The target is the arsenate reductase ArsC from Planctomycetota.

Target sequence: MDSRLIYLFVCVENACRSQMAEGIFKTLTDSAAAKSAGTEIAGEINPVAIEVMKERGIDISQQKPKVLDKEMIVDATKIITMGCTKNCPLRNIPKEKTIERRSG

Starting binder sequence: SLEDAKARLMQKLSDQLDEQEENASPEELRKVRRVDAAFVEMVLSGGSARAFDRFYNLVVENLPGVDRDELRELIREFREAQQ

Computed backbone of the complex, before any changes:
């Protein structure tokens, strides 16, 4: 169980899209971990985001905004951005860590 | 490159969603968040054509200022880049 894949979802505040991605990804597979982080985090997950995800049957109310740090970037297998409209720190991340199509 | 095209499309769509949030009424905020969820789903999936069509329709319905031809082209480019 030590050979794990970690998918890291990033946006600016870690309050909407990246939290949604963490929640949705967890419903798609049990074989990889999903985490999310932000570059300038909000104090809480957007309440409307929680309600919309509940409509989809996904409870993200226990997730928390987290500040993106270097250890998260190093540990991640893939890093997926949900839009970095300000101060995006991902310019130095190898593009091979971004989302790839899985053909087989 | 394909990765550059995906990043540009993701950034463009993300910018449109952020702009609409600034103008959204309380009633419209739920619709914007539904489009956010559909956007995330589109990014995470190997994408069915139906997921892309639903996303397009939701964006047009909830973001009246968007250039529909430009949006259609960007979604087409994103779908093709996934192949």
């Amino acid at each position: 169980m030590d050979s794990r894949l970690i998918y890291l979802f990033v946006c600016v505040e870690n309050a909407c899209r990246s939290q949604m991605a963490e929640g949705i990804f967890k419903t798609l597979t049990d074989s990889a971990a999903a985490k999310s982080a932000g570059t300038e985090i909000a104090g809480e997950i957007n309440p409307v985001a929680i309600e919309v995800m509940k409509e989809r049957g996904i409870d993200i109310s226990q997730q928390k905004p987290k500040v993106l740090d270097k250890e998260m970037i190093v540990d991640a297998t893939k890093i997926i951005t949900m839009g970095c409209t300000k101060n995006c720190p991902l310019r130095n991340i190898p593009k091979e860590k971004t989302i790839e199509r899985r053909s087989g | 490159s394909l990765e550059d095209a995906k990043a540009r499309l993701m950034q463009k769509l993300s910018d449109q969603l952020d702009e609409q949030e600034e103008n959204a009424s309380p009633e419209e905020l739920r619709k914007v968040r539904r489009v956010d969820a559909a956007f995330v789903e589109m990014v995470l999936s190997g994408g069915s054509a139906r997921a892309f069509d639903r996303f397009y329709n939701l964006v047009v319905e909830n973001l009246p200022g968007v250039d529909r031809d430009e949006l259609r082209e960007l979604i087409r480019e994103f779908r093709e880049a996934q192949q």

All structures and binding outcomes below come from computation, and none is a measurement.

The first mutant is Ala38→Glu + Val40→Ile, both in binder helix 2. Ala38 only grazes target Arg56, while Val40 sits against target Arg17, Met20, Ala21, Ile24 and Met82. With these mutations in place, the binder appears to match the starting design in predicted binding, so the start remains the parent sequence. Glu38 forms a salt bridge with target Arg56, but the binder shifts and Ile40 loses target Arg17 and Met20. Gain and loss may cancel.

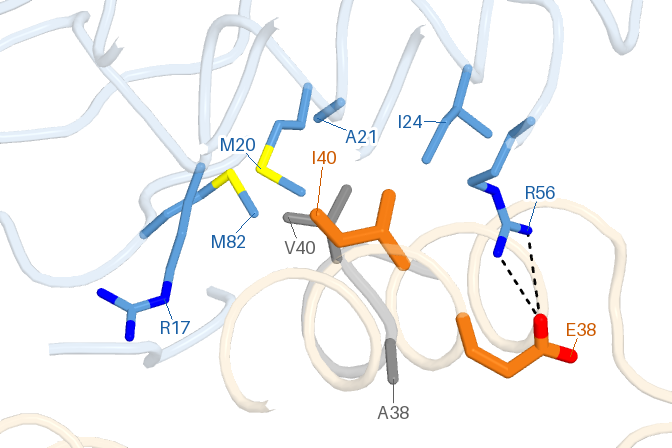
Val40→Ile and Ala38→Glu near target Arg17, Met20, Ile24 and Arg56, with old side chains gray, new ones orange and target residues blue. Dashes in these pictures mark polar contacts in a single prediction; the text follows the consensus of the predictions, so the two can differ.

Ser14→Asn + Ala37→Glu changes a helix 1 serine that hydrogen-bonds to target Arg17 and a helix 2 alanine lying against target Met20 and Arg56. The pair appears severely detrimental to predicted binding and is dropped. No reliable binding arrangement emerges. Glutamate may be too large and polar for the space beside target Met20, though Asn14 could also be responsible.

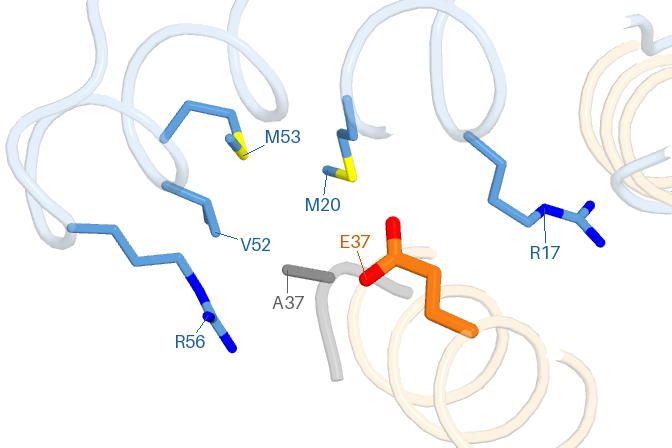
Ala37→Glu, laid onto the parent's pose, with target Met20, Val52 and Arg56.

In Glu41→Asp + Glu73→Arg, the binder's Glu41 starts out salt-bridged to target Arg56, and Glu73, in helix 4, has no lasting target contact. With both in place, the binder outperforms the parent sequence in the prediction and becomes the new parent. Asp41 keeps the salt bridge, and Arg73 stays off the interface. Binder Glu3 gains a hydrogen bond to target Thr81, and binder Phe39 and Val43 meet target Met82, although Ala37 and Leu44 lose some packing. The shorter acid may seat the helix better, but neither mutation is tested alone.

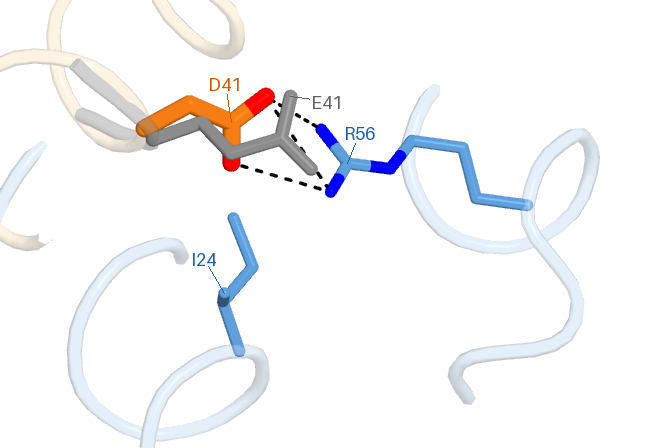
Glu41→Asp with target Ile24 and Arg56.

Leu29→Arg + Asp36→Gly alters helix 2, where Leu29 rests on target Val48 and Asp36 lies against target Arg17 and Met20. Once these mutations are made, the binder is expected to grip the target far more loosely than the parent does. It finds no dependable placement. Glycine removes an acid next to target Arg17 and tends to destabilize helices, while arginine brings charge to a nonpolar contact, so either could be the cause.

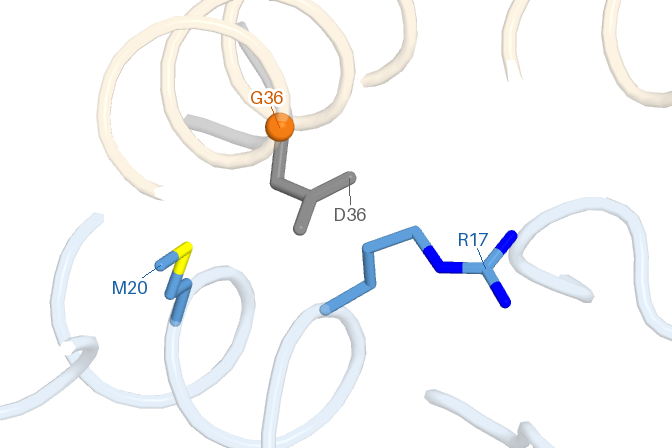
Asp36→Gly, laid onto the parent's pose, with target Arg17 and Met20.

Next is Met10→Tyr + Arg30→Glu + Val40→Ile. Binder Met10 touches target Arg17 and Gly83, Arg30 touches target Val48 and pairs with Glu51, and Val40 contacts target Arg17, Met20, Ala21 and Ile24. With this set in place, the modelled binder appears to underperform the parent sequence. Tyr10 hydrogen-bonds to the backbone of target Gly83, but Ile40 trades target Met20 for Met82, and Glu30 gives up the salt bridge and sits near target Glu55. That repulsion plausibly contributes, as may a shift that separates binder Glu3 and Lys6 from target Thr81.

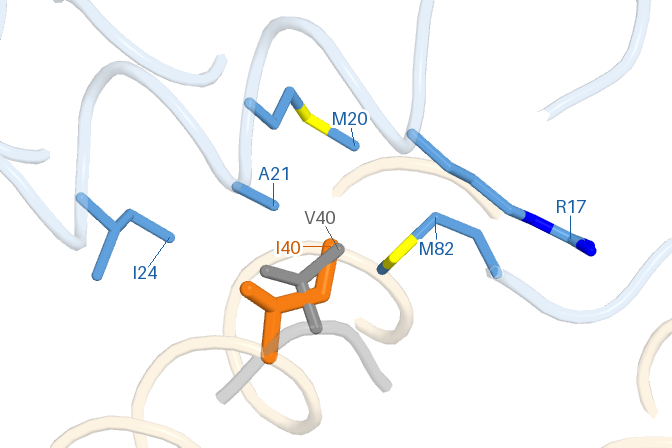
Val40→Ile with target Arg17, Met20, Ala21, Ile24 and Met82.

Arg34→Lys + Asp36→Asn acts on binder Arg34, which leans on target Val52 and forms a salt bridge with Glu55, and on binder Asp36, beside target Arg17 and Met20. The combination appears highly detrimental to computed binding. The binder docks differently, with Lys34 making no stable contact and Asn36 moving to target Ile24. Lysine keeps the charge but lacks arginine's broad hydrogen-bonding group, and asparagine keeps the shape but lacks the charge, so similar side chains may not suffice here.

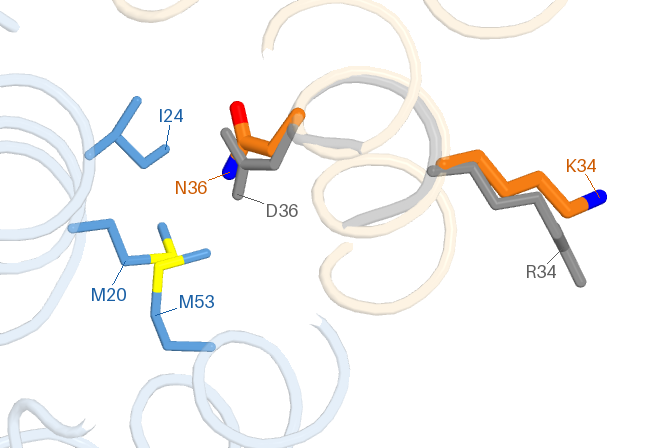
Asp36→Asn and Arg34→Lys, with the old binder laid onto the new pose, near target Met20, Ile24 and Met53.

Arg34→Ala + Phe39→Leu replaces the binder's partner for target Val52 and Glu55, along with a ring resting on target Met82. With these in place, the binder underperforms the parent sequence by a wide predicted margin. Ala34 only brushes target Val52, Leu39 leaves the interface, and the shifted binder loses its hydrogen bonds to target Thr81. Both smaller side chains probably lack the necessary reach, and a new salt bridge from binder Asp18 to target Arg17 does not compensate.

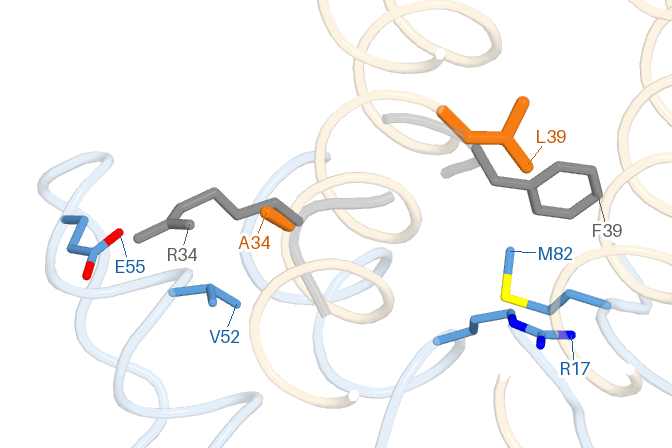
Arg34→Ala and Phe39→Leu with target Arg17, Val52, Glu55 and Met82.

Met10→Tyr + Arg34→His + Val40→Tyr changes the binder's contacts with target Arg17 and Gly83, with Val52 and Glu55, and with the patch from Arg17 to Ile24, respectively. Once they are made, the binder is predicted to hold the target much less tightly than the parent does. Tyr10 again bonds to the target Gly83 backbone, and His34 keeps target Val52 but offers Glu55 only a hydrogen bond. Tyr40 reaches target Met82 while losing Ala21 and Ile24. Its bulk may drive the accompanying shift, which breaks the bonds to target Thr81.

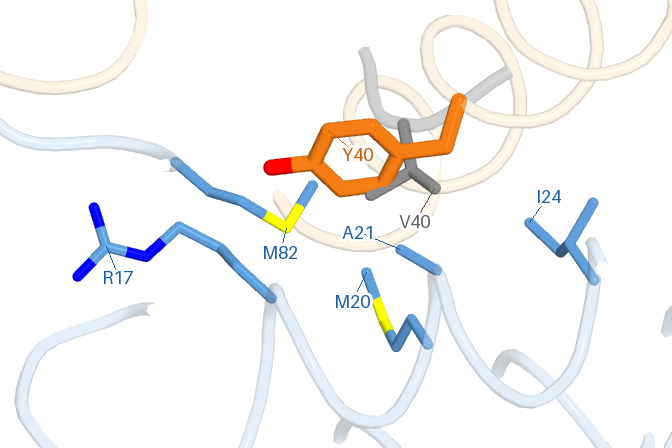
Val40→Tyr with target Arg17, Met20, Ala21, Ile24 and Met82.

Leu2→Ala + Gln11→Ser + Gln16→Ile lies entirely in binder helix 1. Gln11 skims target Lys86, and the other two have no consistent target contact. With this trio in place, the binder appears to outbind the parent sequence in the model, and all three mutations are carried forward. None of the new side chains steadily touches the target, so the contacts do not explain the gain.

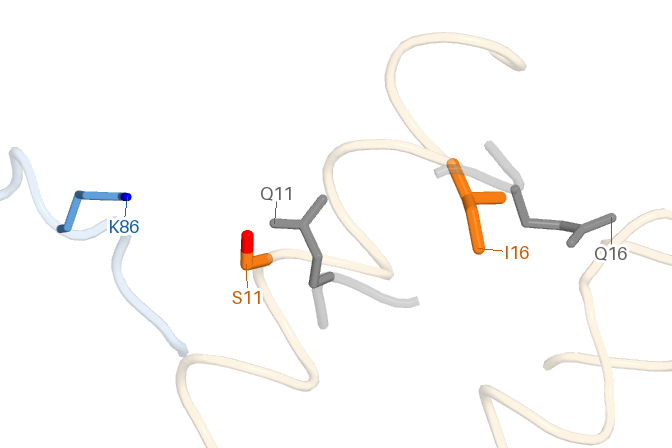
Gln11→Ser and Gln16→Ile with target Lys86.

Ser11→Gln + Gln82→Met restores the binder's original residue 11 and alters helix 4, neither site being in steady contact with the target. This pair appears detrimental to predicted binding, and the parent stays. Gln11 grazes target Cys84 and Thr85, and binder Met82 grazes target Arg101. Binder Ser14, Asp18 and Phe39 engage target Arg17, while Glu3 and Lys6 lose their hydrogen bonds to target Thr81. The exchange may be a poor one.

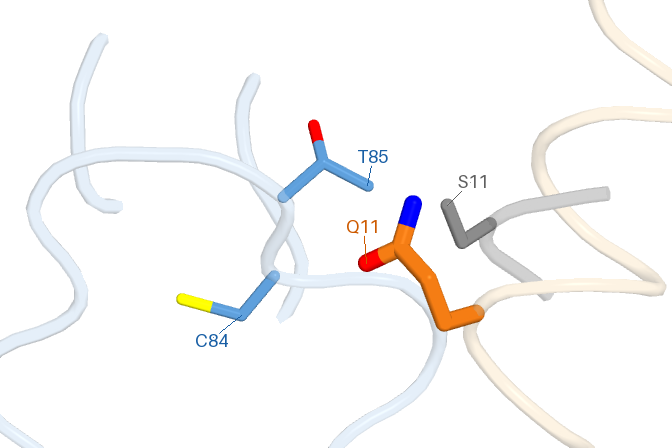
Ser11→Gln with target Cys84 and Thr85.

Ser11→Gln + Ser48→Lys + Gln82→Met adds a mutation at a binder loop serine that is also away from the interface. With all three in place, the binder roughly matches the parent sequence in computed binding and does not replace it. Gln11 now lies on target Gly83 and hydrogen-bonds to the Cys84 backbone, while binder Ser14 bonds to target Arg17 and the Met82 backbone. These may offset the bonds again lost at target Thr81. Lys48 alone distinguishes this mutant from the previous one, yet it has no stable target contact, so any benefit is presumably indirect.

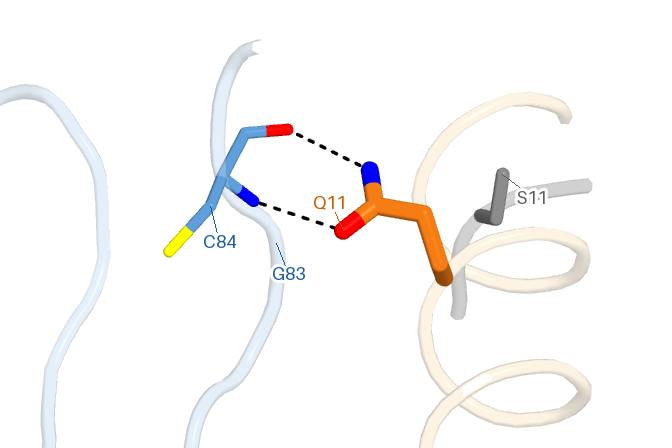
Ser11→Gln, with the old binder laid onto the new pose, near target Gly83 and Cys84.

In Lys6→Met + Glu22→Lys + Gln82→Met, binder Lys6 lies against target Thr81 and hydrogen-bonds to both its side chain and its backbone. Binder Glu22, in a loop, and Gln82 are off the interface. Once these mutations are made, the binder is expected to grip more loosely than the parent does. It adopts another orientation, with Met6 on target Phe25 and Leu28, binder Met82 just reaching Leu28, and Lys22 unengaged. Methionine lacks lysine's hydrogen-bonding amine, which likely releases helix 1.

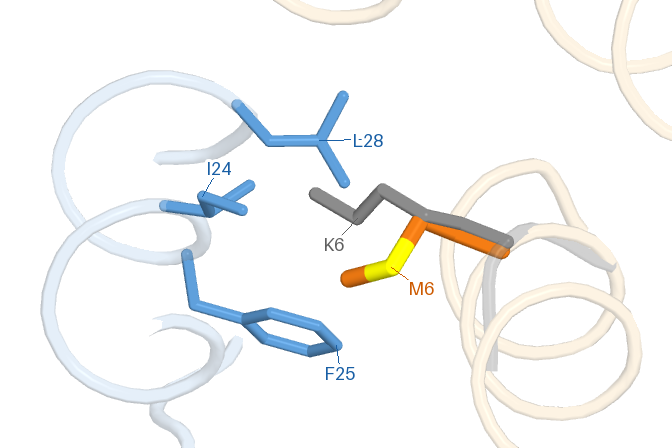
Lys6→Met, with the old binder laid onto the new pose, near target Ile24, Phe25 and Leu28.

Lys6→Met + Ser11→Gln + Gln82→Met combines the same replacement of target Thr81's partner with the two off-interface mutations seen earlier. With these in place, the binder appears to fall far short of the parent's predicted binding. In a different docking, Met6 again finds target Phe25 and Leu28, while Gln11 reaches target Ile80, Arg101 and the Thr81 backbone. Ser11→Gln + Gln82→Met alone costs less, which points to the loss of Lys6 as the added penalty.

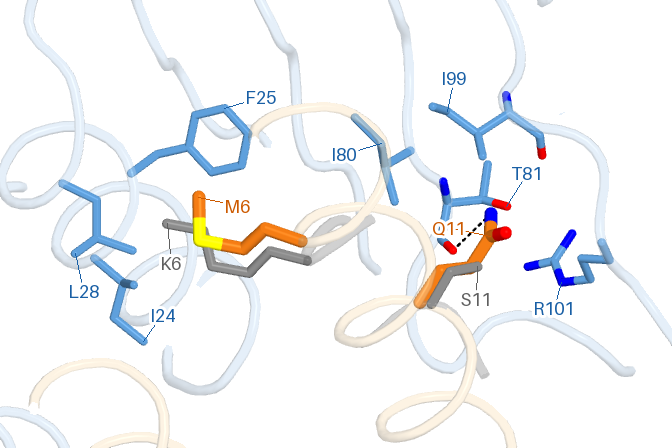
Lys6→Met and Ser11→Gln, with the old binder laid onto the new pose, near target Phe25, Leu28, Ile80, Thr81 and Arg101.

Asp4→Glu + Lys6→Leu + Arg33→Met involves the binder's unengaged Asp4, its Lys6 at target Thr81, and its Arg33, which stretches across target Cys16, Met20, Val48, Ala49 and Val52. The set appears strongly detrimental to modelled binding. Met33 keeps all of those neighbors and adds target Asn46, but neither Glu4 nor Leu6 holds a contact, and binder Glu3 and Met10 also let go. Detachment of helix 1 is a likely cause, although the lost charge at 33 may matter too.

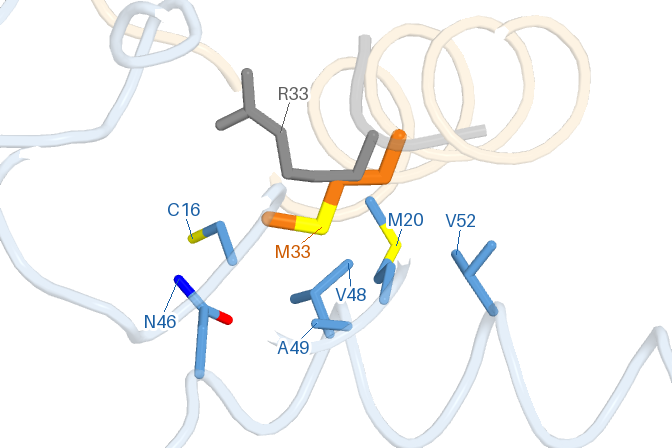
Arg33→Met with target Cys16, Met20, Asn46, Val48, Ala49 and Val52.

Ala7→Val + Arg33→Ile + Asp41→Trp changes a binder alanine that brushes target Cys84, the arginine spanning the patch around target Val48, and the acid paired with target Arg56. With these in place, the binder greatly underperforms the parent sequence in the prediction. Ile33 preserves the arginine's neighbors, Val7 skims target Glu100 and Arg101, and Trp41 turns to target Ile24 and Leu28. The binder shifts and its bonds to target Thr81 break. Extra nonpolar packing seems a poor substitute for these polar links and the Arg56 salt bridge.

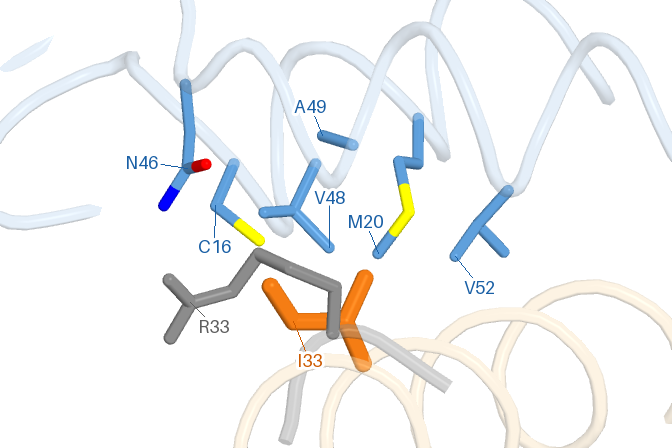
Arg33→Ile with target Cys16, Met20, Val48, Ala49 and Val52.

Lys6→Tyr + Val40→Asp + Leu44→Phe replaces the binder's contacts with target Thr81, with the patch from Arg17 to Ile24, and with Phe9 and Ile24, respectively. Once they are made, the binder is predicted to grip far more weakly than the parent does. It rearranges, placing Tyr6 on target Phe9, Ile24, Phe25 and Leu28, and Phe44 on target Ile24, Arg56 and Ile58. Asp40 is left with glancing contacts. A charge probably suits valine's largely nonpolar site poorly, and the new ring at 6 may favor the other orientation.

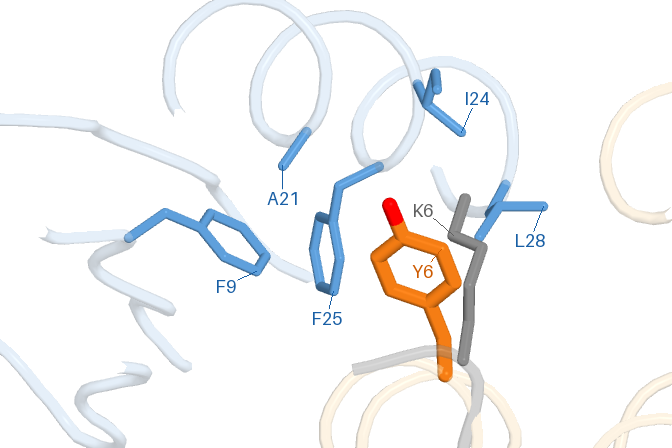
Lys6→Tyr with target Phe9, Ala21, Ile24, Phe25 and Leu28.

The best design overall carries Leu2→Ala + Gln11→Ser + Gln16→Ile + Glu41→Asp + Glu73→Arg. It is predicted to bind far better than the start, with a confidently modelled interface.

Final binder sequence: SAEDAKARLMSKLSDILDEQEENASPEELRKVRRVDAAFVDMVLSGGSARAFDRFYNLVVENLPGVDRDELRRLIREFREAQQ

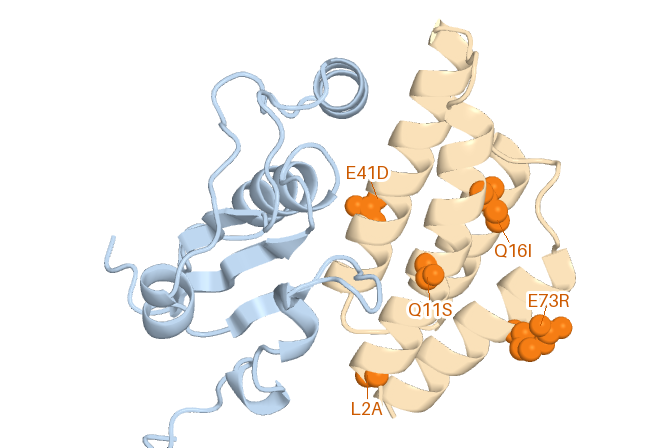
The final complex, with the target pale blue, the binder pale orange and side chains that differ from the start as orange spheres.

The predictions favor a binder whose helix 2 covers the target's nonpolar surface with modestly sized side chains: Ala37 on target Met20, Val40 against Met20, Ala21 and Ile24, and Leu44 on Phe9 and Ile24. Binder Phe39 and Val43 cover target Met82, Leu29 meets target Val48, and the long Arg33 spans target Cys16 to Val52. Around this core they favor complementary charges, with binder Arg30 at target Glu51, Arg34 at Glu55, Asp36 at Arg17 and Asp41 at Arg56. On helix 1, they favor hydrogen bonds from Glu3 and Lys6 to target Thr81, with Met10 beside target Arg17 and Gly83.

They disfavor nonpolar or aromatic replacements for binder Lys6, which repeatedly accompany a displaced binder. Mutants that replace Arg33, Arg34 or Asp36, put an acid at 30, 37 or 40, or put a large ring at 40 or 41 also fare worse, while Ile40 brings no evident gain. Because mutations come in groups, most of these preferences are inferences. Positions outside the interface also affect predicted binding, for reasons the contacts leave open.